# Shaping a helical minibinder against an MmcQ/YjbR protein

The target is an MmcQ/YjbR family DNA-binding protein from *Leuconostoc gelidum*. Its binding site is a patch of beta strands, largely hydrophobic and bordered by loops carrying aromatic and small polar side chains.

Target sequence: MINQAITARIKHLQDFGNSLPHAKVYFRDDWKTIYFDLSGKMFGLMSPTASETSIITLKGDPESNVELREIYSDITAGYYANKKHWNAIKLSTSELSDQEIEKMIAYSYKLVYKNLPLYVRQAFTASD

Starting binder, 93 residues: QSLAELLLEMYRSLRRKLKGRGKKARRARRAFRNFLRDFRRVVRKFRRSGGGSSEDEADANSLLRMRFAMLMAAIEEDEDFEDEEERRRRRRQ

Computed backbone of the complex, before any changes:
Amino acid sequence: MINQAITARIKHLQDFGNSLPHAKVYFRDDWKTIYFDLSGKMFGLMSPTASETSIITLKGDPESNVELREIYSDITAGYYANKKHWNAIKLSTSELSDQEIEKMIAYSYKLVYKNLPLYVRQAFTASD
Amino acid sequence: QSLAELLLEMYRSLRRKLKGRGKKARRARRAFRNFLRDFRRVVRKFRRSGGGSSEDEADANSLLRMRFAMLMAAIEEDEDFEDEEERRRRRRQ
């Protein structure tokens, strides 16, 4: 019941991430997680299977990340190291729609994109 | 997969990164110690909640794998904001 909804959301968000230019979202066998890749830089991590603890972890700017955690009970600080830069969103959430999570994925992608080396970004536009 | 088997798998995948003498290796060792502390907290919570159901264990495994992935991502990066602030503090002294 709830796990079916989470399973569908995982598939949907993976497809959305793969729709972003030059992004590759795939199961990373060495970490056993779904990895959101942009030219070797991570812009997200997602639980591969549905459970009560399934999450998507996304990059955001630190001030916005704090504000989001104050607003949404289903958003917590991302685990470890750069907690300021990462939020975790429960995939069982009813506080956030798929569209709202997609906007957060796109924003994470944007933050990583603009920090890519210039020659990488130039290669993207040349191949477009 | 038991939580003990999961921890052994994680250690085996990481142990080469822990054996250096550089600042990266020291950060990795500190990070792994913190991860172990948090791992133990999850294990204690699982046991207190009547752990033993395969569904509860799968939930704990899922959480710990996501945390481990974040640990690994941080170790693979060259920069650490917390370490940079610590370096600035040392230089001021």
């Amino acid at each position: 019941m709830i796990n079916q909804a989470i399973t569908a959301r995982i598939k949907h968000l993976q497809d959305f991430g793969n729709s972003l230019p030059h992004a590759k979202v795939y199961f990373r066998d060495d970490w056993k997680t779904i990895y959101f890749d942009l030219s070797g830089k991570m812009f997200g991590l997602m639980s591969p299977t549905a459970s009560e603890t399934s999450i998507i972890t996304l990059k955001g700017d630190p001030e916005s990340n704090v504000e989001l955690r104050e607003i949404y009970s289903d958003i917590t600080a991302g685990y470890y190291a750069n907690k300021k830069h990462w939020n975790a969103i429960k995939l069982s959430t009813s506080e956030l729609s798929d569209q709202e999570i997609e906007k957060m994925i796109a924003y994470s992608y944007k933050l990583v994109y603009k920090n890519l080396p210039l020659y990488v970004r130039q290669a993207f536009t040349a191949s477009d | 997969q038991s939580l003990a088997e999961l921890l052994l798998e994680m250690y085996r995948s990481l142990r080469r990164k822990l054996k250096g003498r550089g600042k990266k290796a020291r950060r990795a060792r500190r990070a792994f110690r913190n991860f172990l502390r948090d791992f133990r907290r999850v294990v204690r919570k699982f046991r207190r909640s009547g752990g033993g159901s395969s569904e509860d264990e799968a939930d704990a495994n899922s959480l710990l794998r996501m945390r481990f992935a974040m640990l690994m991502a941080a170790i693979e990066e060259d920069e650490d904001f917390e370490d940079e602030e610590e370096r600035r503090r040392r230089r001021r002294q």

The binder's third helix lies across the target's strands, while its second helix meets the target's Tyr79 and Tyr80. All structures and binding outcomes here are computational predictions, and none has been measured. Each step makes substitutions in the template, the best binder so far, and is compared with it.

## Along the third helix

Step 1, p.Ser62Ala/p.Ala69Ser/p.Asp80Glu, is predicted to weaken binding. Ser69 hydrogen-bonds to the target's Thr33 and Trp31 backbone, but gives up alanine's packing against target Leu45. Ala62 and Glu80 contribute little or no contact. A polar group may suit this greasy spot poorly, though the substitutions cannot be separated here.

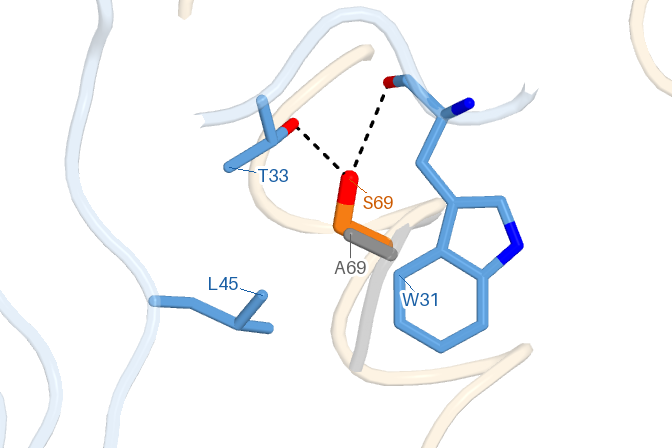
p.Ala69Ser beside target Trp31, Thr33 and Leu45, with the old side chain gray, the new one orange and target residues blue. The close-ups each come from a single predicted structure, whose polar contacts are dashed; only those that persist from model to model count as bonds in the text.

Step 2, p.Met66Tyr/p.Arg67Phe/p.Leu71Tyr, comes out far behind in the prediction. Tyr66 finds hydrogen bonds but loses methionine's packing on target Thr33, Met46 and Ser47. Phe67 and Tyr71 keep their predecessors' partners, while the second helix loses contacts with the target's tyrosines. Rigid rings may fit less well than flexible chains.

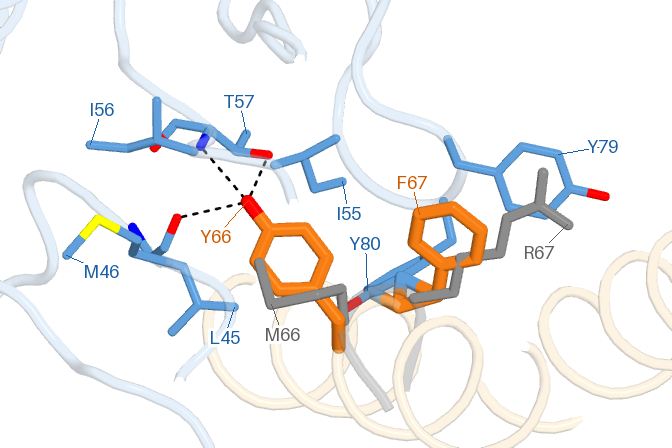
p.Met66Tyr and p.Arg67Phe with target Leu45, Ile55, Thr57 and Tyr79.

With p.Met70Asn/p.Met72Tyr/p.Ala73Trp, step 3 is expected to be a much weaker binder. Asn70 hydrogen-bonds to target Thr57 but abandons methionine's hydrophobic contacts with target Met42, Leu45 and Trp86. Tyr72 stays on target Trp31, and Trp73 reaches target Trp86. The binder shifts, perhaps to accommodate the added bulk.

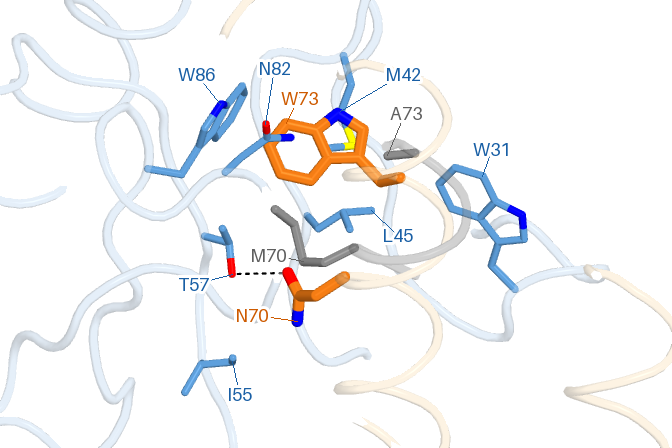
p.Met70Asn and p.Ala73Trp among target Trp31, Met42, Leu45, Thr57 and Trp86.

## Aromatic walls and outer edges

Step 4, p.Ala31Leu/p.Leu71Phe/p.Glu85Phe, is predicted to bind more weakly. The binder's Ala31 and Leu71 both rest on target Tyr80, whereas their larger replacements only graze nearby residues. Position 85 has no lasting contact either way. Extra hydrophobic bulk here yields less packing.

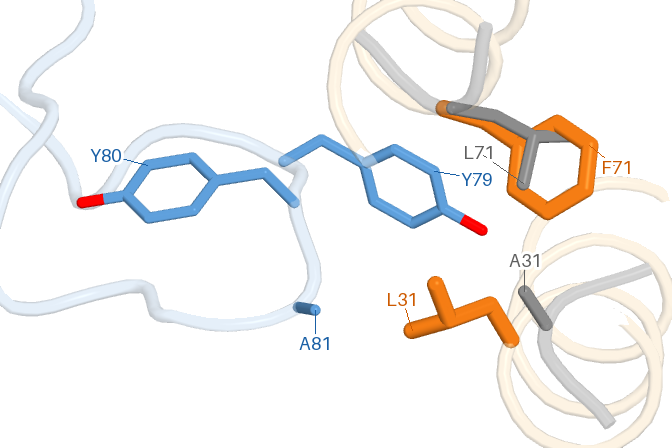
p.Ala31Leu and p.Leu71Phe near target Tyr79, Tyr80 and Ala81.

In step 5, p.Ala69Val alone comes out behind in the prediction. Valine meets target Trp31 and Leu45 just as alanine does, so the contacts offer no explanation. Its branched side chain may be cramped there.

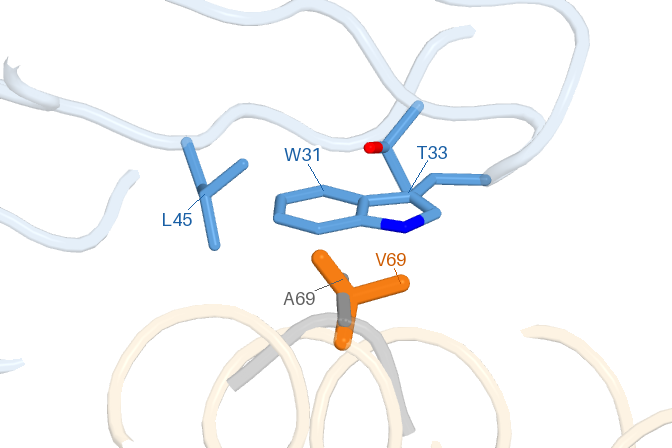
p.Ala69Val with target Trp31, Thr33 and Leu45.

Step 6, p.Asp80Glu, leaves predicted binding about the same. Aspartate only brushes target Asn82, and glutamate has no regular partner. This suggests that step 1's setback comes from its other substitutions.

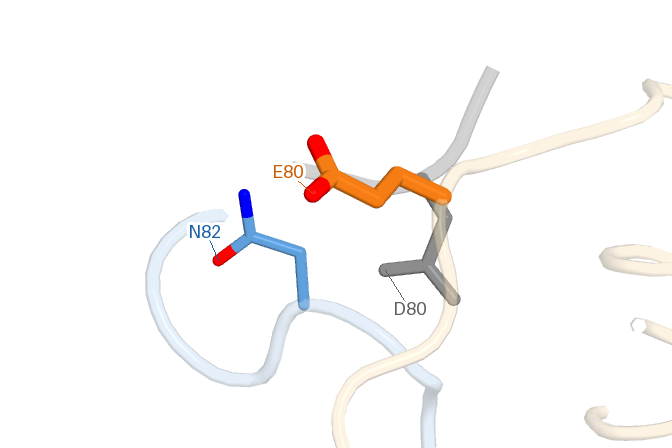
p.Asp80Glu near target Asn82.

Step 7 introduces p.Leu71His and is expected to be a weaker binder. Histidine still lies against target Tyr80, but binder Phe35 loses its contact with target Tyr79. Leucine may better support the packing around these rings.

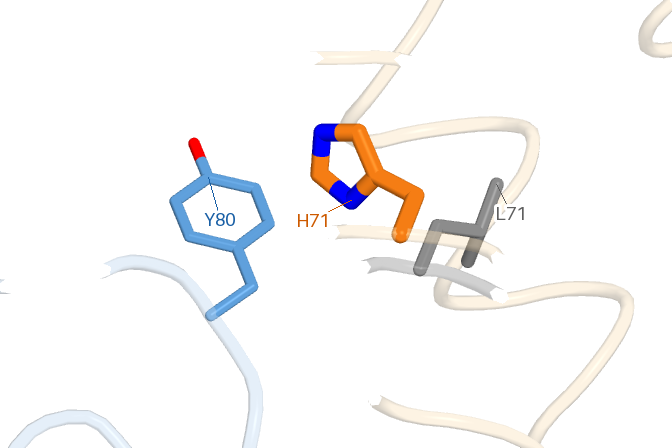
p.Leu71His beside target Tyr80.

For step 8, p.Glu55Asp, the prediction is essentially unchanged. Neither acid holds onto the target, and a salt bridge appearing between binder Asp80 and target Lys41 brings no evident benefit. The template is still the starting design.

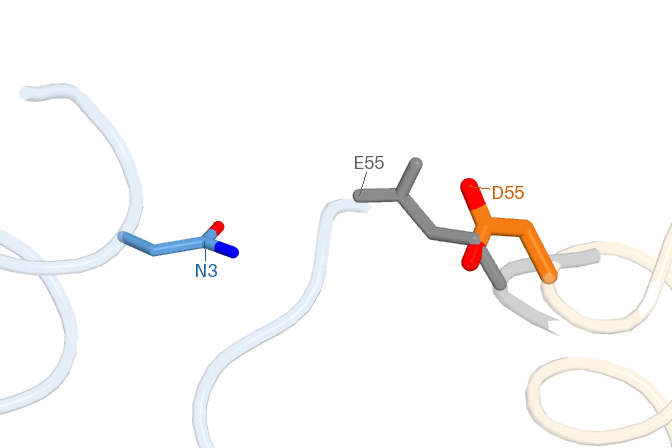
p.Glu55Asp with target Asn3.

## The polar loop and the central strands

Step 9, p.Ser62Val, is predicted to bind more tightly. Serine merely skims the target's Ser47, Ser51 and Thr53, while valine packs against target Ser51 and Ser54. Its methyl groups probably fill a gap, showing how even a polar loop can offer a packing surface. This design becomes the template.

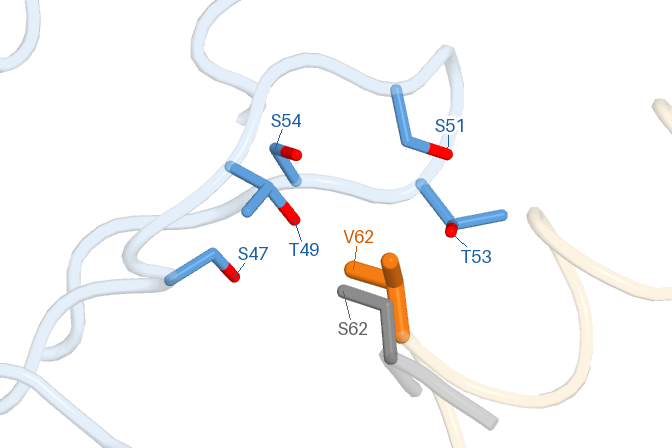
p.Ser62Val beside target Ser47, Ser51, Thr53 and Ser54.

Step 10, p.Asp80Gly, makes little difference to predicted binding. Glycine removes the salt bridge to target Lys41, which therefore seems dispensable, as exposed charge pairs often are. The template keeps Asp80.

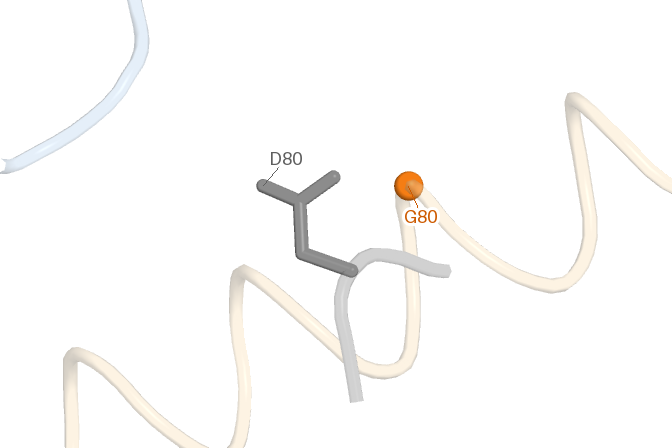
p.Asp80Gly, with the old binder laid onto the new pose and no target residue close enough to draw.

Step 11, p.Ser13Val/p.Met70His/p.Asp83Glu, comes out about level in the prediction. His70 loses methionine's contact with target Leu45, but hydrogen-bonds to target Thr57 and adds packing on target Tyr80, which may compensate. Val13 scarcely reaches the target, and Glu83 makes no lasting contact. None is carried forward.

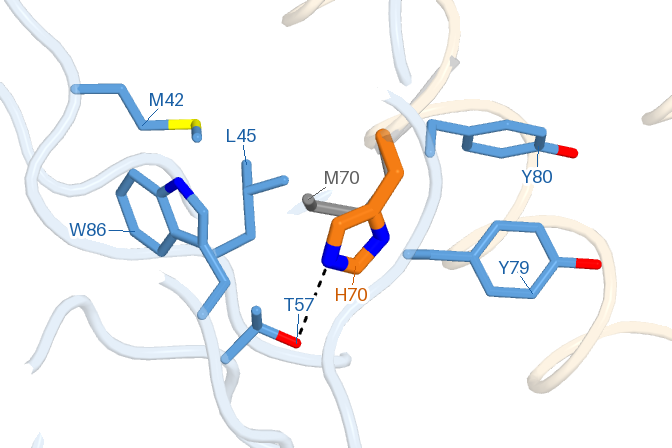
p.Met70His among target Leu45, Thr57, Tyr79 and Tyr80.

In step 12, p.Arg65Lys/p.Ala69Lys/p.Glu76Arg is predicted to weaken binding greatly. No reliable bound arrangement emerges, so explanations rest on the template. There, binder Arg65 lies along target Lys32, Ala69 tucks against target Trp31, and Glu76 pairs with target Arg28. Lys69 would crowd a charge into that spot, and Arg76 could turn attraction into repulsion.

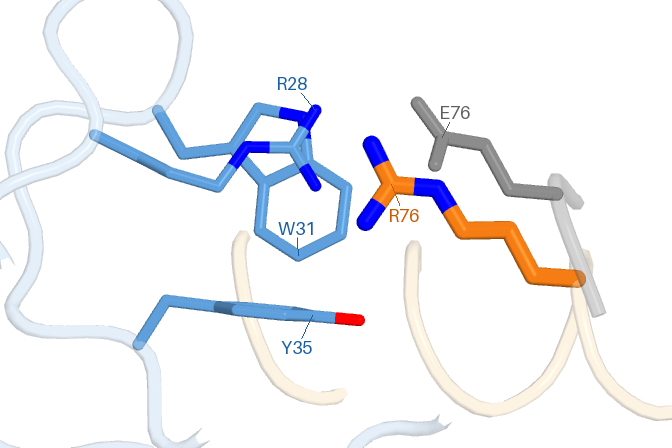
p.Glu76Arg near target Arg28, Trp31 and Tyr35, with the variant laid onto the earlier design's pose.

## Between the target's tyrosines and Trp31

Step 13, p.Asp38Leu, is expected to be a weaker binder. Aspartate packs on target Tyr79 and hydrogen-bonds to it, whereas leucine makes no lasting contact. Binder Ala31 and Phe35 also lose their tyrosine contacts, suggesting that the hydrogen bond helps seat the second helix.

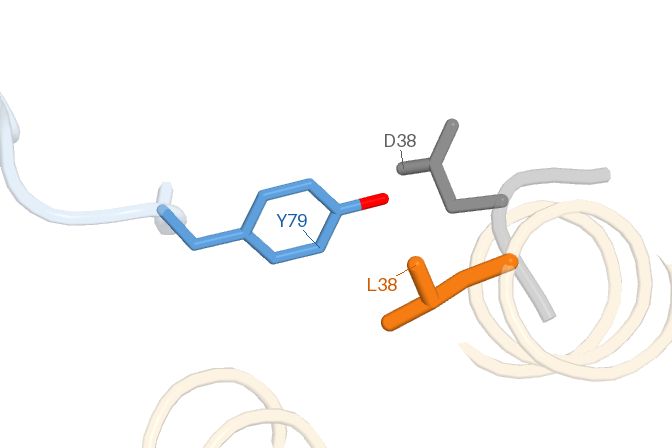
p.Asp38Leu beside target Tyr79.

With p.Ala69Leu, step 14 comes out behind in the prediction. Leucine keeps target Trp31 and Thr33 and adds target Leu45, but the binder shifts, pulling Ala31, Asp59 and Val62 away from some of their partners. As with valine, a side chain larger than alanine seems hard to accommodate.

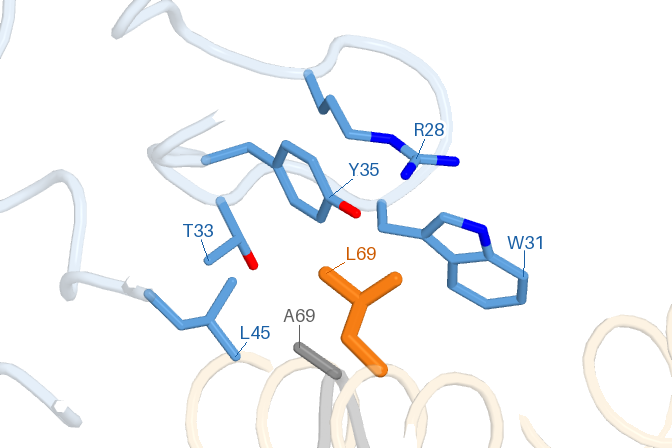
p.Ala69Leu among target Trp31, Thr33 and Leu45.

Step 15, p.Asp59Ala/p.Arg67Met/p.Ala73Val, is predicted to strengthen binding. Ala59 drops a hydrogen bond to target Ser51 but keeps the backbone bond with target Thr53. Met67 covers target Tyr79 and Tyr80, where arginine meets only Tyr79, and Val73 retains target Trp31 and Met42. Binder Phe35 and Asp38 switch to target Tyr80, and binder Phe46 gains target Thr53. Better hydrophobic packing is a plausible cause, though no single substitution can take the credit. All three enter the template.

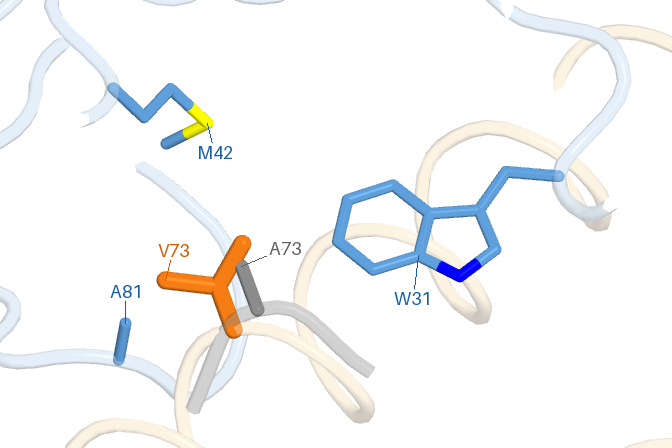
p.Ala73Val beside target Trp31, Met42 and Ala81.

Step 16, p.Leu63His/p.Arg65Leu/p.Glu76Asp, is predicted to bind far more weakly. His63 hydrogen-bonds to target Tyr79 but loses leucine's packing on target Thr53. Leu65 stays on target Lys32, and Asp76 loses an already faint contact. Binder Phe46 and Ala59 also release target Thr53, and Asp38 loses its hydrogen bond, so both loops seem less securely held.

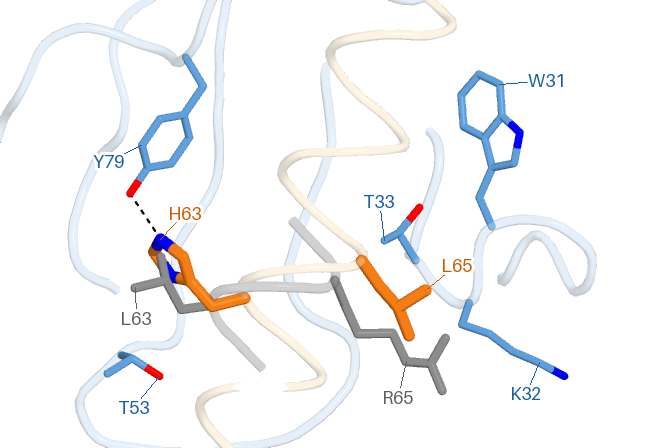
p.Leu63His and p.Arg65Leu with target Lys32, Thr53 and Tyr79.

For step 17, p.Asp38Met/p.Ala74Asn/p.Asp80His, the prediction falls far behind. Met38 touches target Tyr80 without aspartate's hydrogen bond. Asn74 trades packing on target Tyr80 and Ala81 for a hydrogen bond to target Lys83, and His80 has no partner. The binder moves, and its Ala59 and Val62 lose their loop contacts, which may add to the cost.

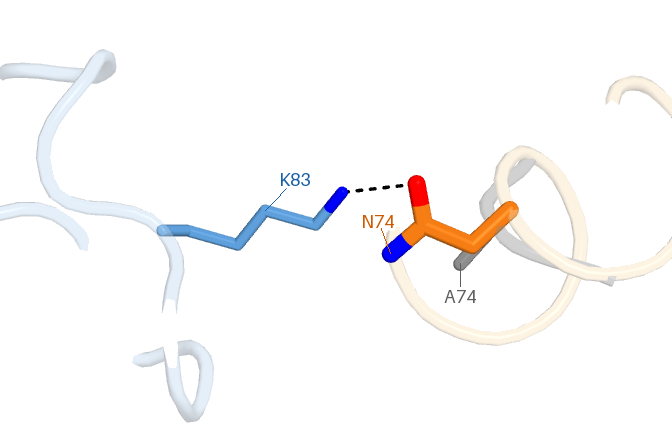
p.Ala74Asn near target Lys83, with the old binder laid onto the new pose.

Step 18 repeats p.Asp38Leu on the current template and is expected to be a much weaker binder. This time leucine packs on target Tyr79 and Tyr80, but binder Met67 and Ala74 lose that Tyr80. Such packing apparently cannot replace aspartate's hydrogen bond, even with new contacts elsewhere.

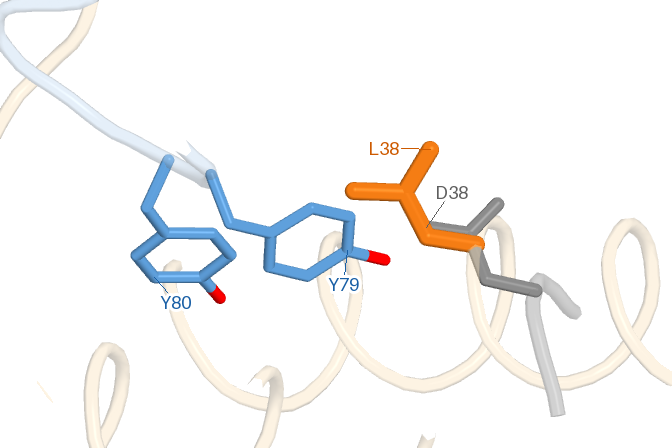
p.Asp38Leu beside target Tyr79 and Tyr80.

Step 19, p.Ala59Pro/p.Arg65Lys/p.Met67Phe, is predicted to weaken binding sharply. Pro59 keeps the backbone bond and packs on target Glu52 and Thr53, while Lys65 stays on target Lys32. Phe67 loses target Tyr80, and the binder shifts, breaking its Asp38 hydrogen bond. Proline's rigidity or phenylalanine's shape could be responsible.

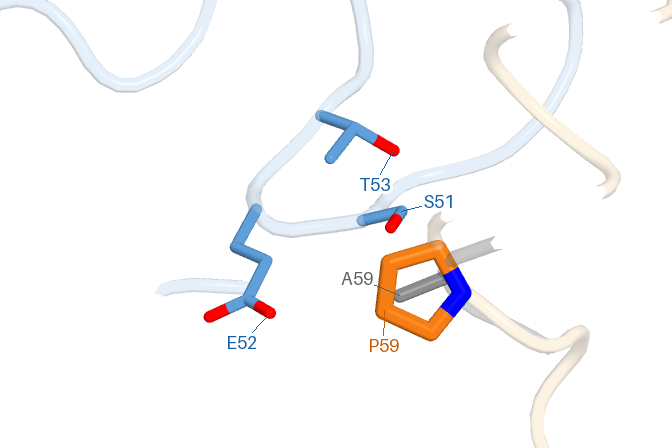
p.Ala59Pro near target Ser51, Glu52 and Thr53.

## The whole interface

The best design is the template from step 15, carrying p.Asp59Ala/p.Ser62Val/p.Arg67Met/p.Ala73Val. It is predicted to bind far more tightly than the starting design, with a confidently modelled interface.

Final binder: QSLAELLLEMYRSLRRKLKGRGKKARRARRAFRNFLRDFRRVVRKFRRSGGGSSEDEAAANVLLRMMFAMLMVAIEEDEDFEDEEERRRRRRQ

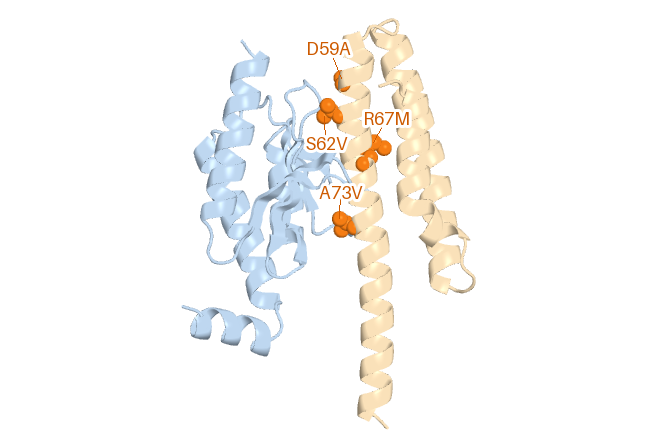
The final complex, with the target pale blue, the binder pale orange and side chains that differ from the start as orange spheres.

The predictions favor a hydrophobic third helix with side chains sized to fit. The binder's flexible Met66 and Met70 cover the strands around target Leu45, although histidine at 70 is tolerated in one combination. Binder Ala69, Met72 and Val73 meet target Trp31, with position 69 best kept as alanine.

At the target's tyrosines, the predictions favor binder Phe35, Met67 and a small Ala74 for packing, Leu71 nearby, and Asp38 as a hydrogen-bond partner. At the target's Ser51 loop, they favor compact Val62, alongside binder Leu63, Phe46 and the backbone bond from Ala59. Binder positions 55 and 80 appear to matter little.

They disfavor enlarging position 69, making 38 hydrophobic, and putting histidine at 71. Combinations that load the third helix with large rings or place positive charge at 69 and 76 also fare poorly. A new contact seems worth having only when the binder stays seated against both the strands and the loops.